Minibinder design against a DUF2945 domain protein

The target is a DUF2945 domain-containing protein from Actinomadura bangladeshensis.

Target sequence: MEQFSVGDHVRWNSEAGYVEGVIIKKHTKDVEYKGHMRRCSKDDPQYEIQSDKTDHVAMHKGKALTKL

Starting binder sequence: QQQTAAELARRRRLFREARRIVYRLLRTDPRFRRAVRRAISLPNLFDEINDPESSLASTAEVVLDILDVAYRGDPARKARLAREIERLARLAQ

Computed backbone of the complex, before any changes:
């Protein structure tokens, strides 16, 4: 599975189309995020990403992301 | 990879379908309602499924965790619903 680093510029598909952002955190252990325990491991991490266009930060698995 | 108007419309339909599954289960199945309260809460579920910047993969993961709780004793129903949510997430990638 492709992995990314903090600072990588990435893209994912949202309901409104492609969204671009910068990875600000990488989680390799389970973490509570927005009231839900998110499953994370070294082999399958999840990433917090700051949107380029808005104040939104969102959590995504690596499989949802493409490095730019 | 460029996004056409048709691709965007298809993606919106996939997100709507995922939300329809969740709303139908909330309306019709006390097991699912109890699982939501246990796993995440109703407000946090609504925030996830209506987040305009979420991927469907992210939304699907939340829903799959809820299905795991709701249908632990009904593995056939869990598998059928999981397959449908996972299919939508794949198509929306």
């Amino acid at each position: 599975m492709e992995q990314f680093s903090v600072g990588d510029h990435v893209r994912w598909n949202s309901e409104a189309g492609y969204v671009e952002g910068v990875i600000i955190k990488k989680h390799t252990k389970d973490v509570e995020y927005k009231g839900h325990m998110r499953r994370c491991s070294k082999d399958d991490p999840q990433y917090e990403i700051q949107s380029d266009k808005t104040d939104h930060v969102a959590m995504h698995k690596g499989k949802a992301l493409t490095k730019l | 990879q460029q996004q056409t108007a048709a691709e965007l419309a298809r993606r919106r339909r996939l997100f709507r379908e995922a939300r329809r599954i969740v709303y139908r289960l909330l309306r019709t199945d006390p097991r699912f309602r109890r699982a939501v309260r246990r796993a995440i809460s109703l407000p946090n579920l609504f925030d996830e499924i209506n987040d305009p910047e979420s991927s469907l993969a992210s939304t699907a993961e939340v829903v799959l965790d809820i299905l795991d709780v709701a249908y632990r004793g009904d593995p056939a129903r869990k598998a059928r619903l999981a397959r449908e949510i996972e299919r939508l997430a794949r198509l929306a990638q």

All structures are computed models of the binder with its target, and all binding outcomes are predictions drawn from them rather than measurements.

The first variant carries F15K in the binder's first helix, a swap predicted to be tolerated. The phenylalanine lies against target S14 and E15. Lysine gives up the S14 contact but stays against E15 and forms a salt bridge with it. The new charge pair may roughly offset the lost packing, and the starting design remains the baseline.

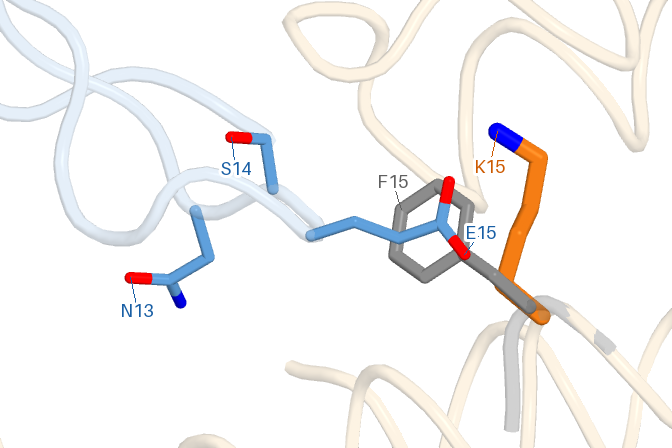
F15K beside target N13, S14 and E15, with the old side chain in gray, the new one in orange and target residues in blue. Each close-up shows one of several predicted models, with close polar atoms joined by dashes; the text follows the consensus of the predictions, so the two can differ.

With N44Y, in the binder's third helix, predicted affinity decreases. The asparagine only grazes target K34 and G35, whereas tyrosine rests on K34 and H36 and hydrogen-bonds to R38. These added contacts do not explain the decline, and the asparagine stays.

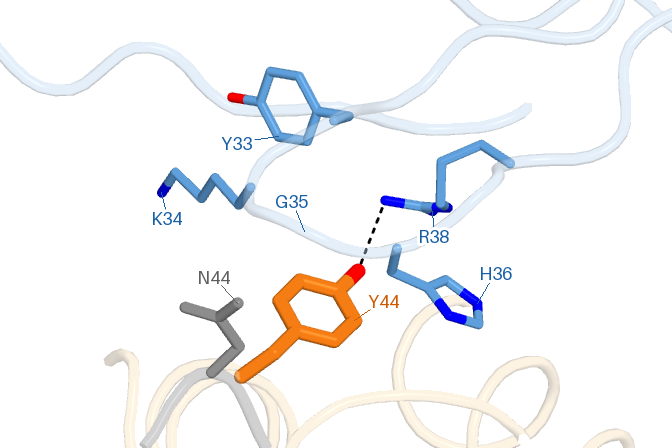
N44Y with target K34, G35, H36 and R38.

Combining F15Y with the loop swap S54A is predicted to be advantageous. Tyrosine keeps the ring against target S14 and E15 and adds a hydrogen bond to the backbone of N13. Position 54 hardly meets the target as either serine or alanine. Elsewhere, binder R12 gains a hydrogen bond to the backbone of target E15. Neither swap can be credited alone, and both enter the baseline.

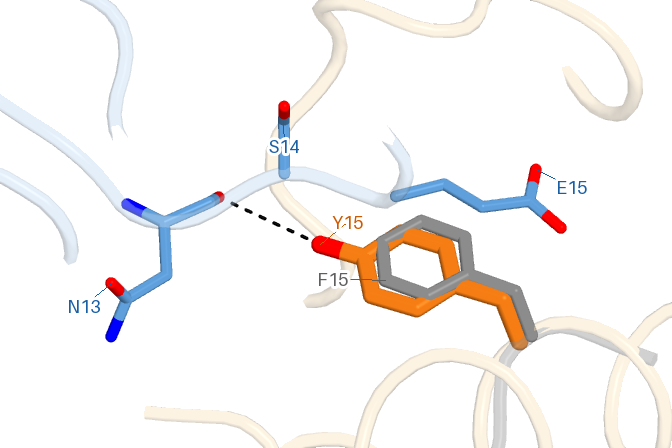
F15Y with target N13, S14 and E15.

A variant with E61S and D65W, both in the fourth helix, scores below this baseline. Serine still touches target K61 but loses the glutamate's hydrogen bond to target Q46. Tryptophan spreads over target H36, M37 and R39, at the cost of the aspartate's hydrogen bond to H36 and salt bridge with R39. Broader packing may be a poor substitute for polar pairing here, and both swaps are dropped.

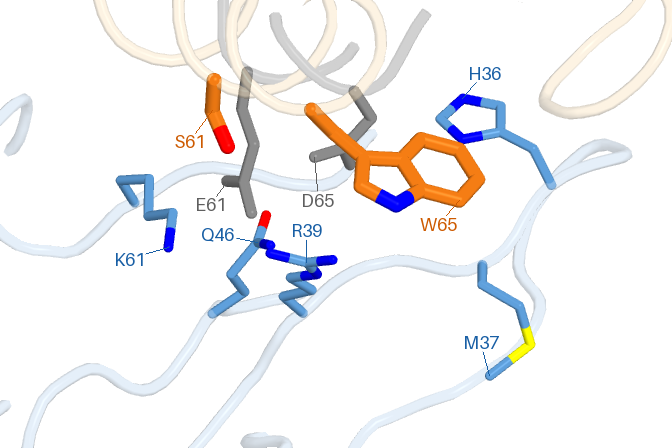
D65W and E61S with target H36, M37, R39, Q46 and K61.

R12K together with I40E makes the binder less likely to bind, by the model. Lysine keeps the first helix in contact with target E15 but lacks the arginine's hydrogen bond to that residue's backbone. In the loop at position 40, isoleucine leans on target H36, while glutamate finds no stable partner. Either loss could matter, and neither swap is kept.

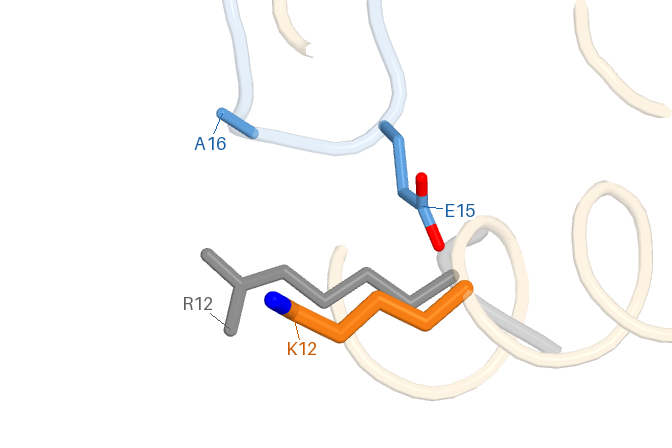
R12K with target E15 and A16.

On its own, E61Q leaves predicted affinity about the same. Glutamine remains against target K61, although the hydrogen bond to target Q46 disappears. The negative charge thus seems dispensable in this setting, but without a gain the baseline stands.

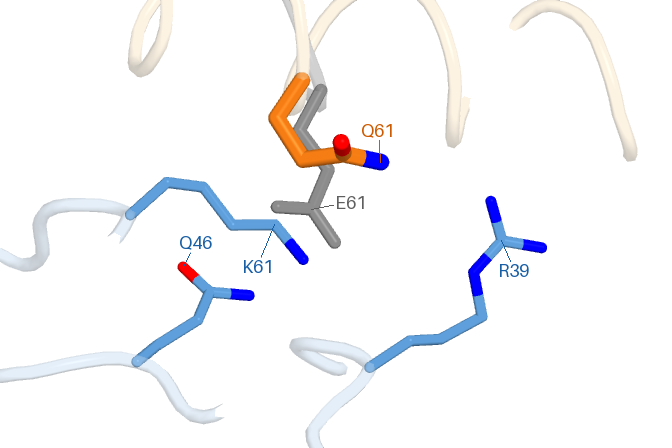
E61Q with target R39, Q46 and K61.

The pair A39Y and V62N is predicted to be damaging. At position 39, in the second helix, alanine hydrogen-bonds through its backbone to target H36, while tyrosine packs against target M37 and pairs backbone to backbone with it. Asparagine at 62 keeps the valine's contact with H36 and adds a hydrogen bond to target Q46. Farther off, binder R12 and D51 lose their hydrogen bonds to the target, so the cost may lie in a shifted fit. The variant is set aside.

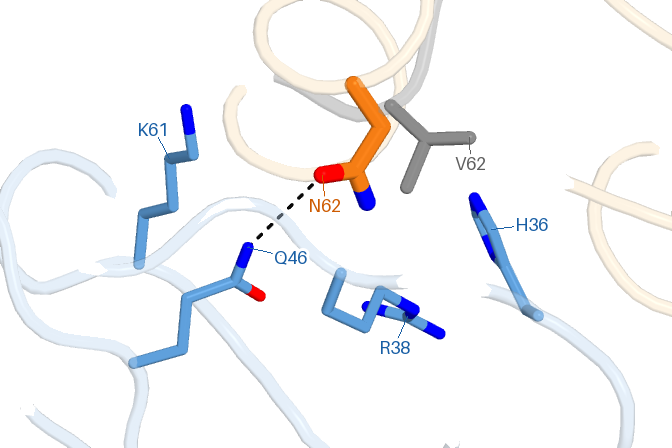
V62N with target H36, R38, Q46 and K61, the old binder being laid onto the new pose.

Predicted affinity increases when Q3E, near the binder's N-terminus, is paired with Y15F. Glutamate lies against target Y18 just as glutamine does. The restored phenylalanine covers target S14 and E15 without the tyrosine's bond to N13, which therefore appears unnecessary. Binder R11 gains packing and a hydrogen bond at target S14, and binder E61 forms a salt bridge with target K63. The contacts do not show which swap is responsible, and both are carried forward.

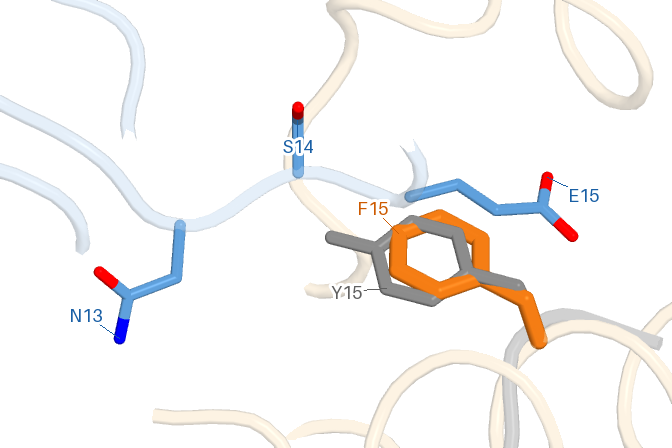
Y15F with target N13, S14 and E15.

The variant bearing Q1L and L56V scores below the new baseline. The terminal glutamine hydrogen-bonds to target R11, which a leucine side chain cannot do. In the fourth helix, L56 only brushes target N13, and the shorter valine has no lasting contact. The lost hydrogen bond is one possible cause, altered packing within the binder another. Both swaps are discarded.

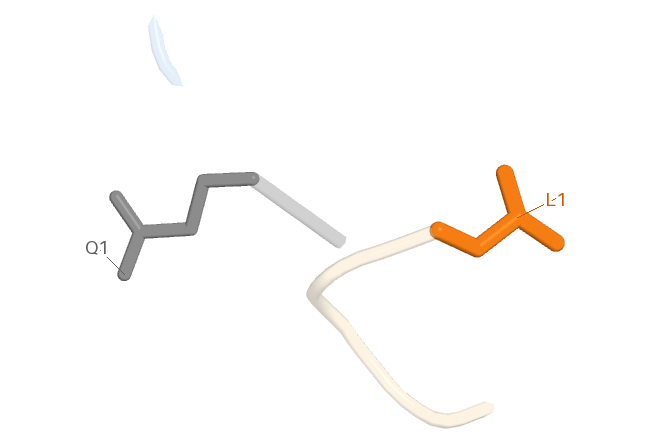
Q1L, with the old binder laid onto the new pose and no target residue near enough to be drawn.

A39V alone yields a binder that the model finds more likely to bind. Valine loses the alanine's backbone hydrogen bond to target H36 and only skims G35 and H36, so its own contacts do not account for the gain. In the fourth helix, however, binder S58 now hydrogen-bonds to target R38, and binder E61 leaves target K61 and K63 for a salt bridge with R38 and a hydrogen bond to Q46. A small branched side chain may help indirectly by adjusting how the helices sit. V39 joins the baseline.

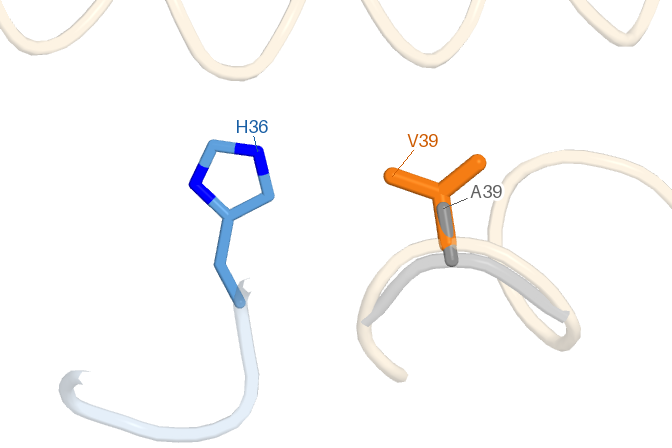
A39V beside target H36.

Next comes D65G, which is predicted to be damaging. The aspartate hydrogen-bonds to target H36, and glycine has no side chain to replace it. The links from binder S58 and E61 to target R38 also vanish. Glycine tends to destabilize helices, so it may loosen this stretch as well as remove a polar contact. D65 is retained.

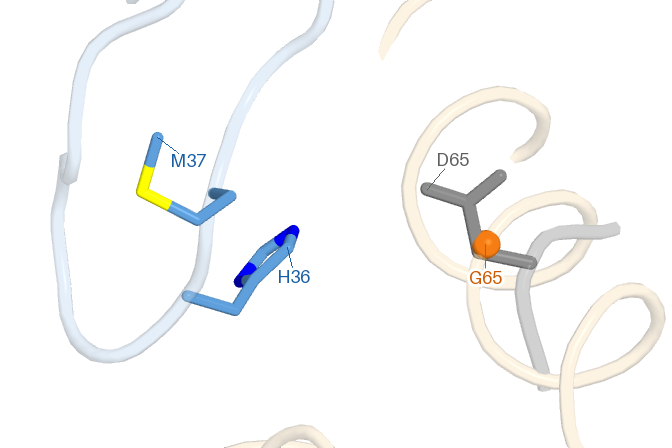
D65G with target H36 and M37.

With L8F and E61D, predicted affinity decreases sharply. In the first helix, leucine sits lightly along target S14 to G17, while phenylalanine presses on A16. Aspartate, one carbon shorter than glutamate, loses target R38 and Q46 and turns to target K61 and K63. Binder E48 also loses its salt bridge with R38, and binder R12 its bond to the backbone of target E15. Both patches are disturbed, so the blame cannot be assigned to one swap, and neither is adopted.

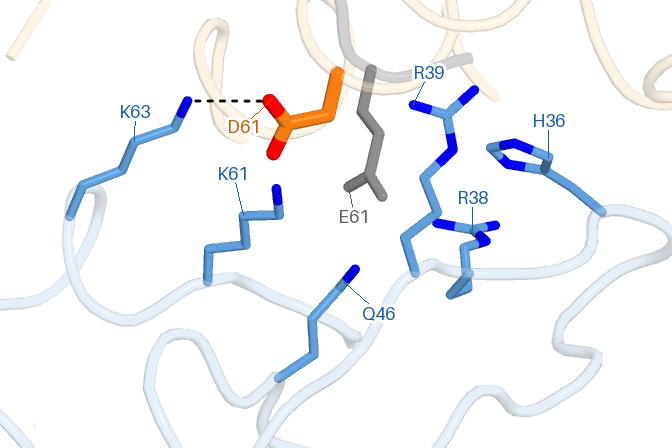
E61D with target H36, R38, R39, Q46, K61 and K63.

A57E combined with E61Q scores above the baseline. Alanine at 57, in the fourth helix, scarcely reaches target A64, but glutamate extends across target K61, K63 and A64, where nearby lysines should suit an acid. Glutamine at 61 gives up the salt bridge, yet rests on target R38 and K61 and keeps the hydrogen bond to Q46. The earlier neutral result for E61Q hints that E57 supplies the gain, though that result comes from a different baseline. Both swaps are kept.

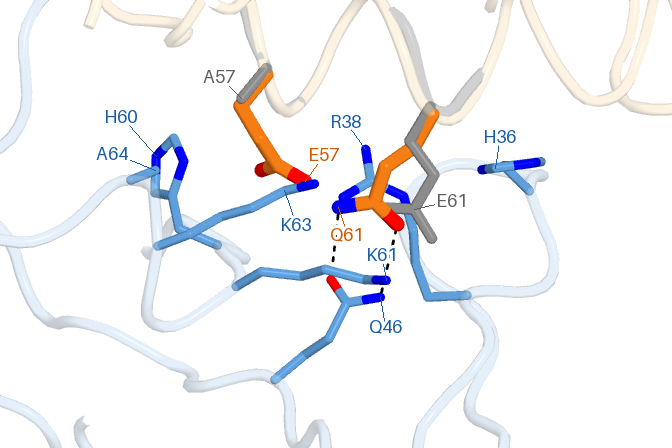
E61Q and A57E with target R38, Q46, K61, K63 and A64.

I40V is predicted to be tolerated. Valine packs against target H36 as isoleucine does, suggesting that the extra carbon contributes little. The baseline keeps I40.

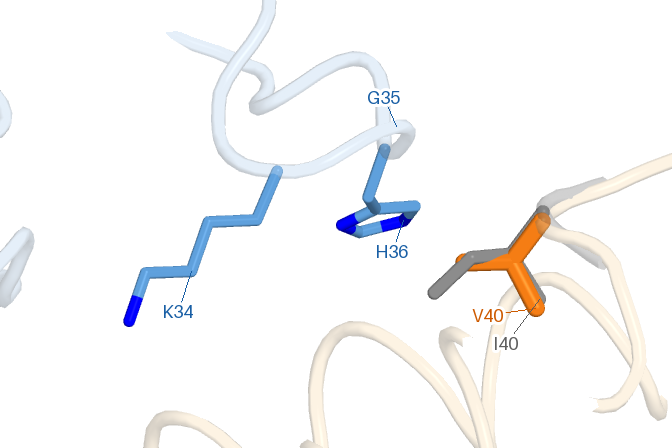
I40V with target K34, G35 and H36.

By the model, a binder with I40L and E57H is less likely to bind. Leucine preserves the contact with target H36. Histidine still meets target K63 and A64 but loses target K61, and it offers the lysines no negative charge. Binder E48, S58 and Q61 all lose hold of target R38, which may explain the decline, although either swap could be the cause. The baseline is unchanged.

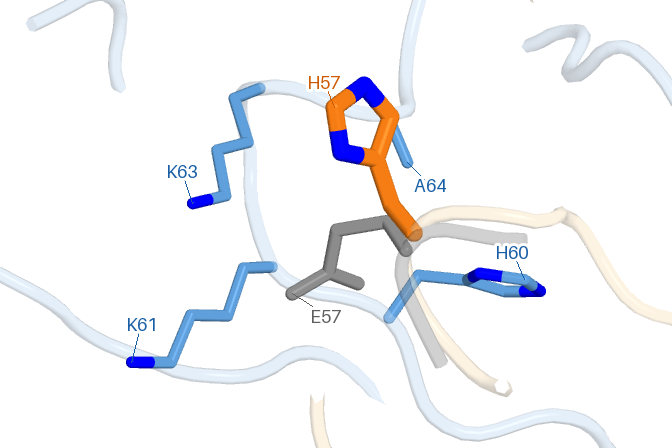
E57H with target H60, K61, K63 and A64.

V39S together with Q61E scores far below the baseline. Serine loses the valine's faint contact with target H36 and only grazes G35. Glutamate looks well placed, forming a salt bridge with target R38 and hydrogen bonds to target Q46 and the backbone of target R39. However, it no longer packs against target K61, nor does binder E57, and binder N44 loses its bond to the backbone of target K34. Since E61 is compatible with an earlier improvement, suspicion falls on losing V39 or on having acids at both 57 and 61. Neither swap is kept.

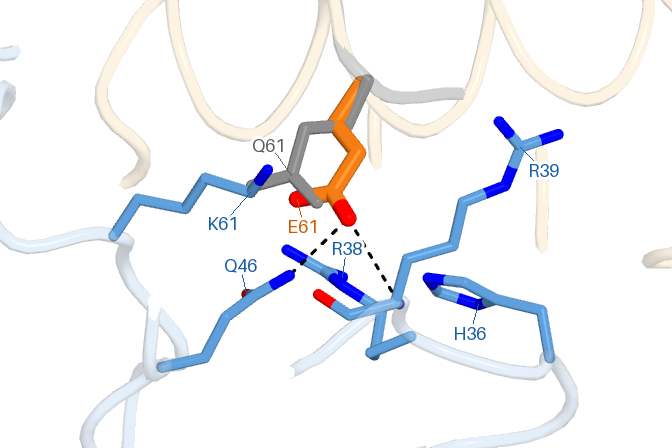
Q61E with target H36, R38, R39, Q46 and K61.

The best design is therefore the baseline reached with A57E and E61Q. It differs from the start by Q3E, A39V, S54A, A57E and E61Q, and it scores far above the starting design, with a confidently modeled interface.

Final binder sequence: QQETAAELARRRRLFREARRIVYRLLRTDPRFRRAVRRVISLPNLFDEINDPEASLESTAQVVLDILDVAYRGDPARKARLAREIERLARLAQ

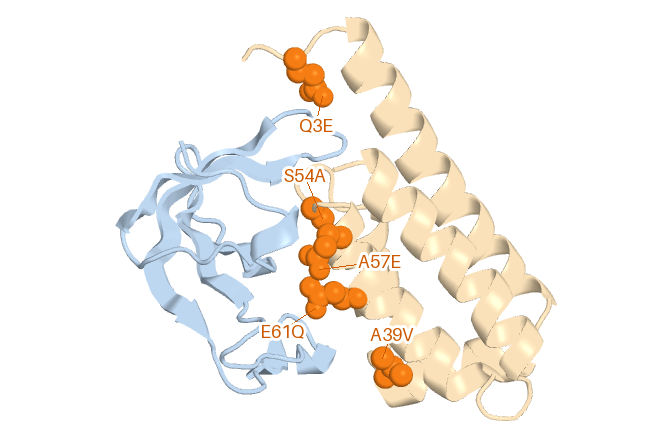
The final complex, with the target in pale blue, the binder in pale orange and the side chains that differ from the start as orange spheres.

The predictions favor a binder that holds two regions of this target. At the target's N13 to A16 segment, binder R11, R12 and R19 supply hydrogen bonds and a salt bridge with E15, while position 15 packs alongside and accepts either phenylalanine or lysine. Binder P52 and E53 add backbone hydrogen bonds nearby. Of these positions, only 12 and 15 are probed by swaps.

At the second, largely basic region, the model favors acidic and polar side chains with enough reach: binder E48 and S58 at target R38, Q61 at target R38 and Q46, E57 beside target K61 and K63, and D65 at target H36 and R39. Modest nonpolar residues complete the fit, with isoleucine or valine at 40 and valine at 62 against target H36, and valine at 39 at the margin.

The clearest swaps to avoid, on these predictions, are tyrosine at 44 and glycine at 65. Short side chains at 61, tryptophan at 65, glutamate at 40, histidine at 57, and serine or tyrosine at 39 are also suspect, though each appears only alongside another swap.